# Designing a minibinder against a probable inosine/xanthosine triphosphatase

The target is a probable inosine/xanthosine triphosphatase, and its partner is a 64-residue minibinder. Everything said here about structures and binding rests on computation rather than measurement.

Target sequence: MSAEPFKKSAVTVLVGSANPVKIESVRASFALYYKNVRVLPVSVESGVGIQPVGAETFIGAENRADALFRKNRSKKLGADFFAGIEGGIINLHGRWLSFGGVCIRDSAGRKGFGSSAMFELPGSVVKELLAGTELGDVMDKIQNGHNTKQKHGAVGFFTKGRIDRKKFYESGIIAALIPFLNRELFDGRA

Starting binder: MKKKLKELNPIEFETDDKEFAKEIIKSFKKYAKDLKNDGYNVDRIEIEYFKGGRRLKLSIYVYE

Folding the sequences together gives this model.
């Protein structure tokens, strides 16, 4: 890995969420490649439903990144990257999986997509999600029914604490950075 | 016990748009509120103004 971009770069990243886990995941992921990372939470809409399904997850992430870019231009913030992160579910081969979809856009309009790991959801959970209940609310019901004193996000609860949400989102954010880290290969100039 | 007060992820930006600044402050307050809900021991939030109000620094202080 080259130390030069890391040493010479300072970046501002707009993130379309005030969620602390997403903010910290963005900061930590960018900090692997830039030495002076600032992350600014900016409220934007996803343009998709409360519980995105399949491609809606990436459409919502992209819509957030695009809205952040437009706010950056109109407000002249001078930010460098615009990160949209959307939780969703997808049916693959007859099984319902939960995941986080990520779209990162830069000021030049280049986009990168990535996702967290996917994990299978119980049918009872999926039923509630498809009926319009947010995953967080479903998880609150389950955790209350188990009389737990600590709240976890879905991935934390179902992995018995082995996967935390920060690392969960970090993998998707790092993956979404691939086109920016490998510009010549993605531009066809390699 | 050595509880340390830590400045968590300070945010600085410049804007001439007062309405946008208010929007960012609202998002920052929600961020801090959600930190409390996630179990962080949040001590306080600070909003500092510089350059006649065109530059803001937003900070959250937590105990580790």
């Amino acid at each position: 890995m080259s130390a030069e971009p890391f040493k010479k770069s300072a970046v501002t990243v707009l993130v379309g969420s005030a969620n602390p886990v997403k903010i910290e995941s963005v900061r930590a992921s960018f900090a692997l490649y830039y030495k002076n990372v600032r992350v600014l939470p900016v409220s934007v809409e996803s343009g998709v439903g409360i519980q995105p399904v399949g491609a809606e997850t990436f459409i919502g992430a992209e819509n957030r990144a695009d809205a952040l870019f437009r706010k950056n231009r109109s407000k002249k913030l001078g930010a460098d990257f615009f990160a949209g992160i959307e939780g969703g579910i997808i049916n693959l081969h007859g099984r319902w999986l939960s995941f986080g979809g990520v779209c990162i856009r830069d000021s030049a309009g280049r986009k990168g997509f990535g996702s967290s790991a996917m994990f299978e959801l119980p049918g009872s959970v999926v039923k509630e999600l498809l009926a319009g209940t947010e995953l967080g609310d479903v998880m609150d019901k389950i955790q209350n029914g188990h009389n737990t004193k600590q709240k976890h996000g879905a991935v934390g609860f179902f992995t018995k604490g082995r996967i935390d949400r920060k690392k969960f989102y970090e993998s998707g954010i790092i993956a979404a950075l691939i086109p920016f880290l490998n510009r010549e290969l993605f531009d066809g100039r390699a | 016990m050595k509880k340390k007060l830590k400045e968590l992820n300070p945010i600085e930006f410049e804007t001439d748009d007062k309405e946008f600044a208010k929007e960012i402050i609202k998002s920052f307050k929600k961020y801090a509120k959600d930190l409390k809900n996630d179990g962080y021991n949040v001590d306080r939030i600070e909003i500092e103004y510089f350059k006649g109000g065109r530059r803001l620094k937003l900070s959250i202080y937590v105990y580790e």

The site spans an exposed strand of the target and the helices and loops around it. Leu40, Pro41 and Val42 form a nonpolar stretch, with Pro20, Ile23 and Glu24 in a helix on one side and Lys71, Lys75 and Leu77 on the other. The binder meets this surface mainly with its first strand and first helix. Each variant is built from the best design so far, called the parent.

## 1. Ile11Tyr, Tyr31Val and Asp38Trp

Do Ile11Tyr, Tyr31Val and Asp38Trp give the target a stronger partner than the parent? No, the prediction is a weaker one.

In the parent, Ile11 rests on the target's Leu40 and Pro41, while Asp38 grazes the target's Pro20 and Val21. Binder Tyr31 covers the target's Pro20 and Ile23 and hydrogen-bonds to its Glu24. Valine cannot make that bond, which may matter, but the variant has no reliable placement to inspect. The starting design stays the parent.

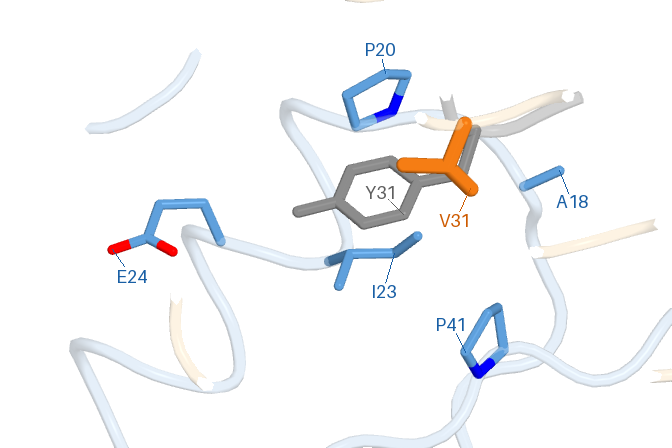
Tyr31Val near the target's Pro20, Ile23 and Glu24, with the old side chain gray, the new one orange and target residues blue. Throughout, dashed lines are the polar contacts of just the one model drawn; the text follows the consensus of the predictions, so the two can differ.

## 2. Pro10Gly

With Pro10Gly, does the binder become less sticky toward the target? Yes, it is predicted to be less sticky.

Pro10, in the binder's first strand, has no steady contact with the target, so lost contacts do not explain why the docking turns uncertain. Glycine's flexibility may be a cost in this particular sequence. The parent is kept.

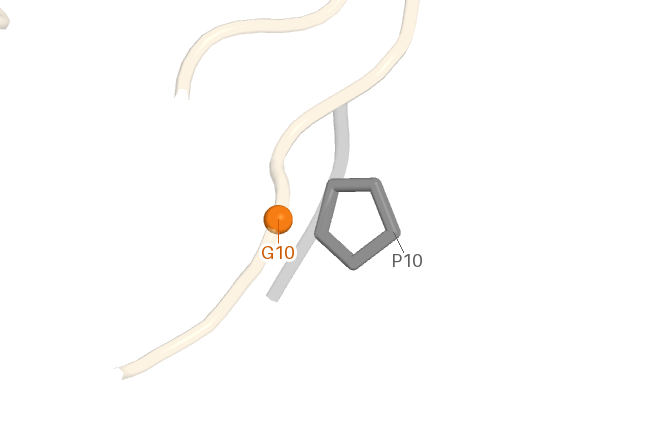
Pro10Gly, with no target residue close enough to draw.

## 3. Leu8Met, Phe13Leu and Tyr31Phe

Is the variant with Leu8Met, Phe13Leu and Tyr31Phe predicted to be the better binder? No, it is predicted to be worse, and is set aside.

The parent's Leu8 only brushes the target's Glu24, and its Phe13 lies against the target's Leu40. Phenylalanine at binder position 31 keeps the ring but lacks the hydroxyl that bonds to Glu24. That loss is a plausible cause, though it is not isolated and no dependable complex emerges.

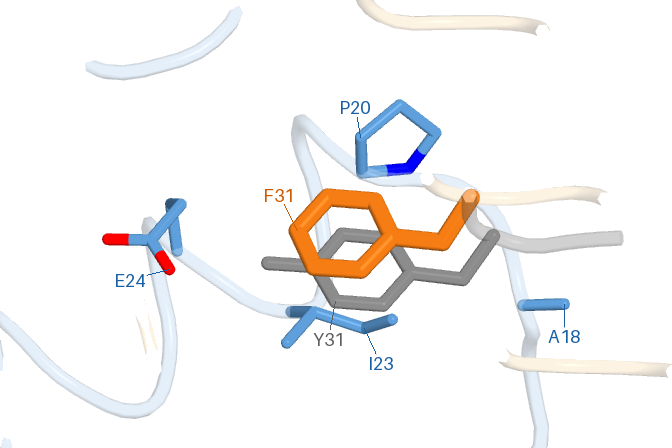
Tyr31Phe beside the target's Ala18, Pro20, Ile23 and Glu24.

## 4. Phe13Leu, Phe20Tyr and Leu35Arg

Do Phe13Leu, Phe20Tyr and Leu35Arg make a stronger partner for the target? No, a roughly equivalent one in the prediction.

The binder docks differently. Its residue 13 moves from the target's Leu40 to Pro41, and its residue 35 loses hold of the target's Pro20. Binder Tyr20 leaves the target's Lys75 and Leu77 for Ala18, Pro41, Val42 and Ser43, and hydrogen-bonds to the backbone of Ser17 and Val42. The new contacts seem only to offset the old, so the parent stays.

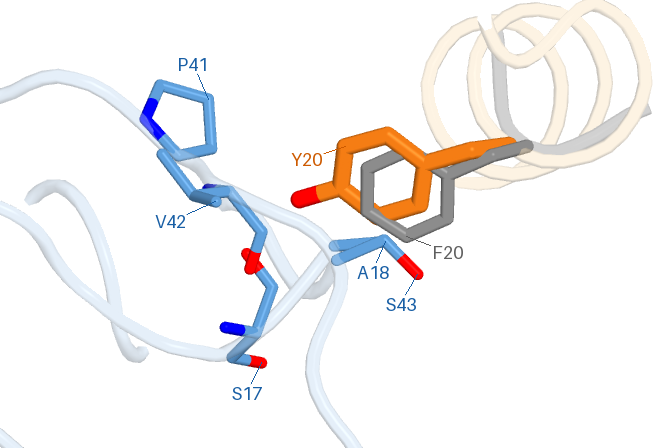
Phe20Tyr near the target's Ser17, Ala18, Pro41, Val42 and Ser43, with the old binder laid onto the new pose.

## 5. Asp17Tyr, Tyr31Trp, Asp34Ala and Asp38Ile

Do Asp17Tyr, Tyr31Trp, Asp34Ala and Asp38Ile leave the binder less sticky? Yes, predicted binding weakens, and all are dropped.

The parent's loop residue Asp17 forms a salt bridge with the target's Lys75, and its Asp34 sits against the target's Pro20. The variant removes three negative charges and enlarges the ring at binder position 31. Lost charge pairing or crowding could be responsible, but its position on the target is too uncertain to tell.

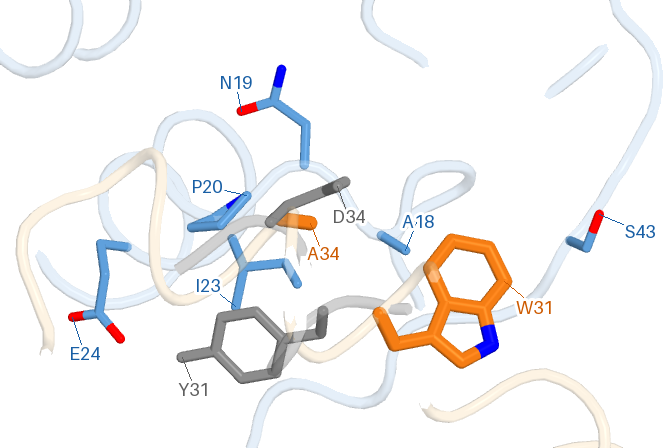
Tyr31Trp and Asp34Ala near the target's Pro20, Ile23 and Glu24, with the variant laid onto the parent's pose.

## 6. Glu14Ser, Ile24Pro, Lys51Asp and Leu56Thr

Is the combination of Glu14Ser, Ile24Pro, Lys51Asp and Leu56Thr expected to bind better? No, it is expected to bind worse, and is not kept.

In the parent, Glu14 only skims the target's Leu77, and Lys51 and Leu56 make no lasting contact. Binder Ile24, however, presses on the target's Leu40 and Val42 from within the first helix. Proline tends to break helices, making it the leading suspect for the failure to dock convincingly.

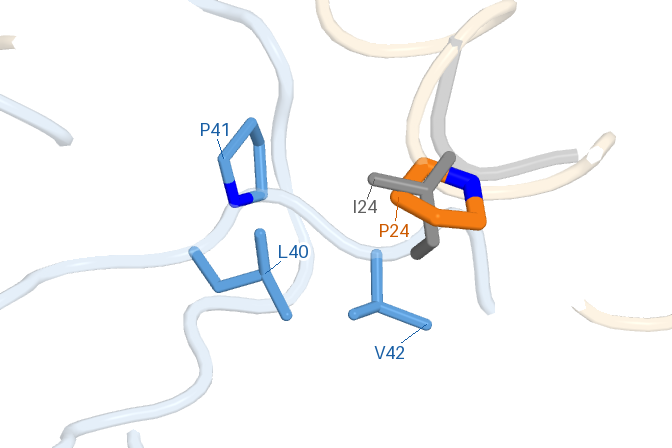
Ile24Pro by the target's Leu40, Pro41 and Val42, with the variant laid onto the parent's pose.

## 7. Ile11Val, Tyr31Arg and Leu35Met

Does the target gain a stronger partner from Ile11Val, Tyr31Arg and Leu35Met? No, a weaker one is predicted, so the parent stands.

Valine trims the side chain facing the target's Leu40 and Pro41, while the other replacements put flexible chains where the binder meets the target's Pro20. Arginine could in principle pair with the target's Glu24, but may cover the nonpolar patch less well than tyrosine. No trustworthy arrangement is available to check this.

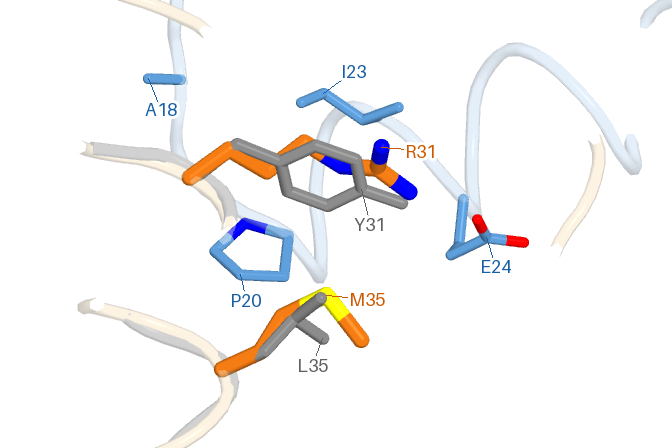
Tyr31Arg and Leu35Met near the target's Pro20, Ile23 and Glu24, with the variant laid onto the parent's pose.

## 8. Phe20Trp, Glu23Asp and Ser27Thr

With Phe20Trp, Glu23Asp and Ser27Thr, does the binder lose stickiness? Yes, according to the prediction, and none is retained.

In the parent's helix, Phe20 leans on the target's Lys75 and Leu77, Glu23 pairs with the target's Lys71, and Ser27 touches the target's Pro41. Each replacement keeps the general chemistry but changes the size. A shorter acid or a bulkier neighbor might spoil the fit, though the modelled complex is too doubtful to say which.

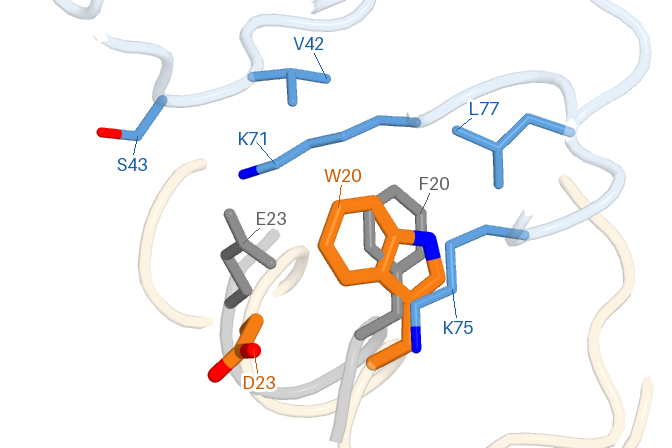
Phe20Trp and Glu23Asp near the target's Lys71, Lys75 and Leu77.

## 9. Glu12Arg

Is Glu12Arg predicted to improve the binder? No, it is predicted to make it worse, and is discarded.

Glu12, in the binder's first strand, makes only glancing contact with the target's Arg38. Reversing its charge leaves the binder without a well-defined placement. Repulsion between the arginines is a reasonable inference, especially as the binder's Arg55 is already nearby.

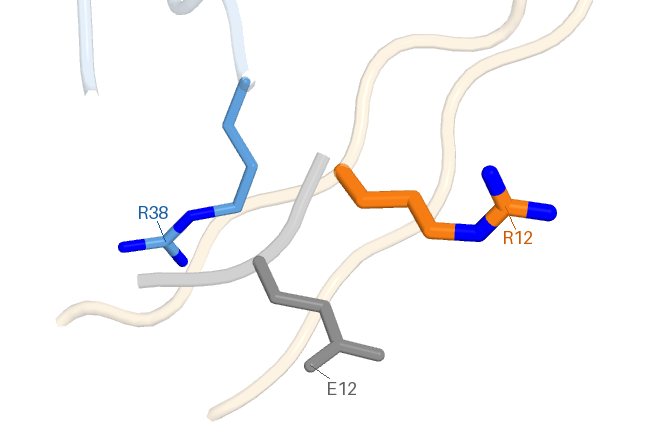
Glu12Arg next to the target's Arg38.

## 10. Ile11Phe, Phe20Ser, Glu23Gln and Tyr31Ala

Do Ile11Phe, Phe20Ser, Glu23Gln and Tyr31Ala offer the target a stronger partner? No, the computed result is a weaker one, and the parent remains.

Serine and alanine strip away the rings that meet the target's Leu77 and Pro20, and glutamine removes the charge paired with the target's Lys71. Phenylalanine adds bulk over the target's Leu40. With so much disturbed and no credible docking, no single replacement can be blamed.

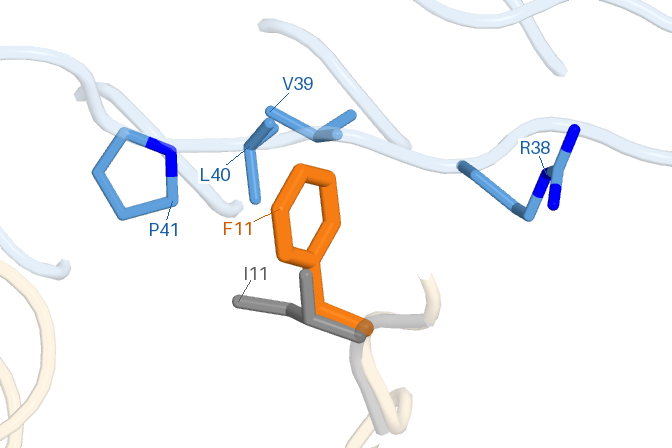
Ile11Phe near the target's Arg38, Leu40 and Pro41, with the variant laid onto the parent's pose.

## 11. Asn9Leu, Glu23Gln, Ser27Tyr and Tyr31Ile

Does the binder become less sticky with Asn9Leu, Glu23Gln, Ser27Tyr and Tyr31Ile? Yes, its predicted grip weakens, and the variant is dropped.

The parent's Asn9 lightly touches the target's Ile23, Glu24, Arg27 and Val39. Tyrosine may be too large where serine met the target's Pro41, and the side chains that bonded to the target's Lys71 and Glu24 are gone. These remain guesses, since the variant settles into no clear position.

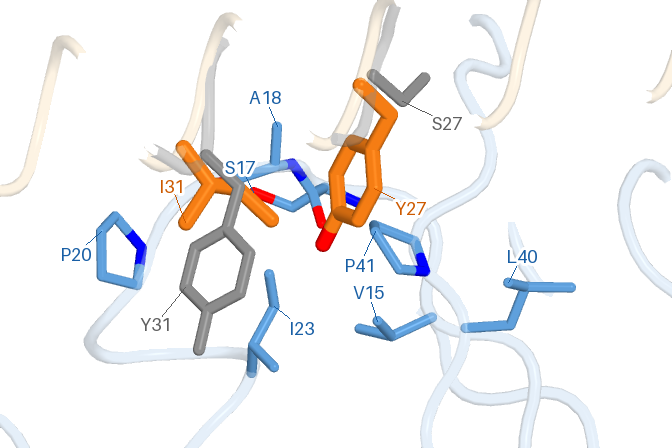
Tyr31Ile and Ser27Tyr near the target's Ala18, Pro20, Ile23 and Pro41, with the variant laid onto the parent's pose.

## 12. Leu35Ile

Is the Leu35Ile variant predicted to be the better binder? No, it is predicted to be worse, so leucine stays.

Binder Leu35 nestles against the target's Pro20, and with isoleucine the docking becomes unreliable. Isoleucine branches closer to the backbone, which may suit this helix and contact less well. Arginine was tolerated here in variant 4, but with other replacements and a different pose.

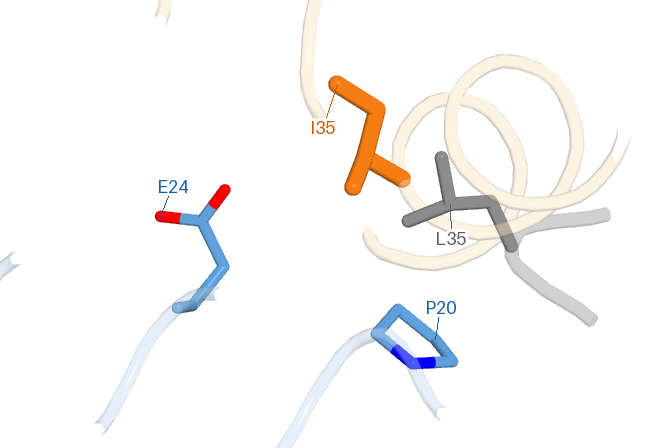
Leu35Ile beside the target's Pro20 and Glu24.

## 13. Ile11Val, Ile24Leu, Lys51Asp and Ile60Val

Do Ile11Val, Ile24Leu, Lys51Asp and Ile60Val give the target a stronger partner? Yes, a stronger one is predicted, and it becomes the parent.

Binder Val11 keeps contact with the target's Leu40 but lets go of Pro41, and binder Leu24 covers the target's Leu40 and Val42 as isoleucine did. Binder positions 51 and 60 still make no steady contact, while Asn9 now settles against the target's Arg27. A subtle repacking may be at work, but no replacement earns individual credit. Ile11Val and Lys51Asp both appeared in losing variants, so a combination's result need not describe its members.

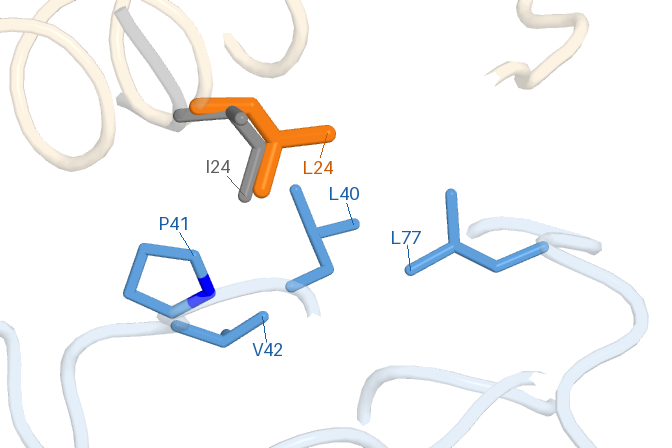
Ile24Leu by the target's Leu40, Pro41, Val42 and Leu77.

## 14. Asp38Glu

With Asp38Glu, does the binder become less sticky? No, it is predicted to be far stickier, and the replacement is carried forward.

In the current parent, Asp38 forms a salt bridge with the target's Arg165. Glutamate keeps the bridge and also lies against the target's Pro20 and Val21. Its extra methylene probably lets it cover nonpolar surface while still reaching the charge. Elsewhere, binder Leu8 gains contact with the target's Arg27, and binder Val11 with the target's Arg38.

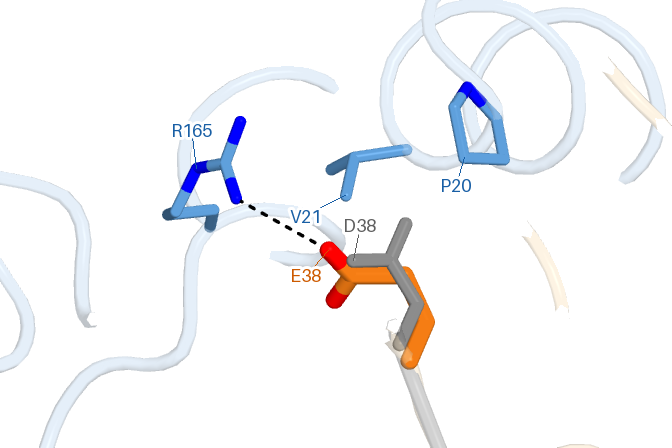
Asp38Glu with the target's Pro20, Val21 and Arg165.

## 15. Pro10Gly, Asn37Lys and Asn41Asp

Is the variant with Pro10Gly, Asn37Lys and Asn41Asp predicted to bind better? Yes, it is, and it becomes the new parent.

Binder Pro10 only grazed the target's Arg38, whereas Gly10 makes a backbone hydrogen bond to it. Binder position 37 loses a faint touch on the target's Gln150, and position 41 still has no steady contact. Binder Leu8 gains a backbone hydrogen bond to the target's Arg27 and Phe13 gains packing against the target's Leu40, though Asn9 loses its packing against the target's Val39.

Glycine has the backbone NH that proline lacks and may let the strand sit better. Yet it hurt alone in variant 2, so any benefit appears to depend on the surrounding sequence.

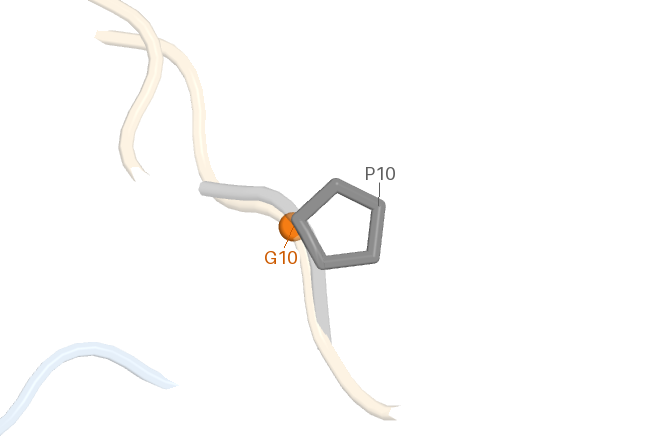
Pro10Gly in the current parent, with no target residue near enough to show.

## 16. Phe28Leu

Does Phe28Leu give the target a stronger partner than the parent? No, a far weaker one is predicted, so phenylalanine stays.

The parent's Phe28, in the first helix, rests on the target's Pro41, which leucine hardly reaches. Binder Leu8 and Asn9 also lose their hold on the target's Arg27, including Leu8's backbone hydrogen bond. The ring probably both covers the proline and helps position the binder's strand.

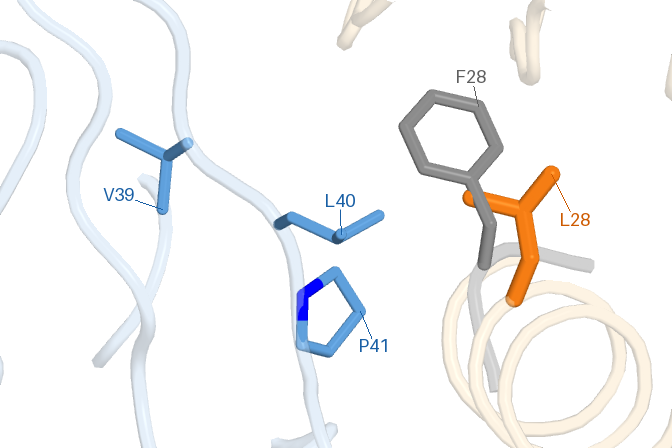
Phe28Leu near the target's Val39, Leu40 and Pro41.

## The resulting design

The best design is variant 15, which carries Pro10Gly, Ile11Val, Ile24Leu, Asn37Lys, Asp38Glu, Asn41Asp, Lys51Asp and Ile60Val. It is predicted to bind far better than the start, with a confidently modelled interface.

Final binder: MKKKLKELNGVEFETDDKEFAKELIKSFKKYAKDLKKEGYDVDRIEIEYFDGGRRLKLSVYVYE

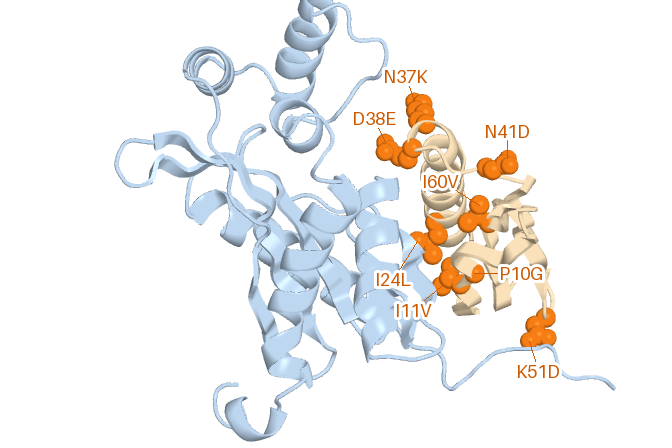
The final complex, with the target pale blue, the binder pale orange and side chains that differ from the start as orange spheres.

## What this target wants from a binder

The predictions favor nonpolar cover for the target's Leu40, Pro41 and Val42, supplied by the binder's Val11, Phe13, Leu24 and especially the ring of Phe28, with a small Ser27 alongside. Binder Phe20 extends that cover to the target's Leu77 and neighboring lysines.

Around the target's Pro20, they favor binder Tyr31, Leu35 and Glu38. Tyrosine combines packing with a hydrogen bond to the target's Glu24, and every variant replacing it fares worse, although none changes it alone. Glutamate combines packing with a salt bridge to the target's Arg165 and gives the clearest single gain.

At the edges, the favored design pairs binder Asp17 with the target's Lys75, and uses binder residues 8 to 10 to hydrogen-bond with the target's Arg27, Arg38 and Val39. Glycine at binder position 10 appears useful only in the right context.

The predictions argue against arginine at binder position 12, leucine at 28, isoleucine at 35 and, less directly, proline within the contacting helix.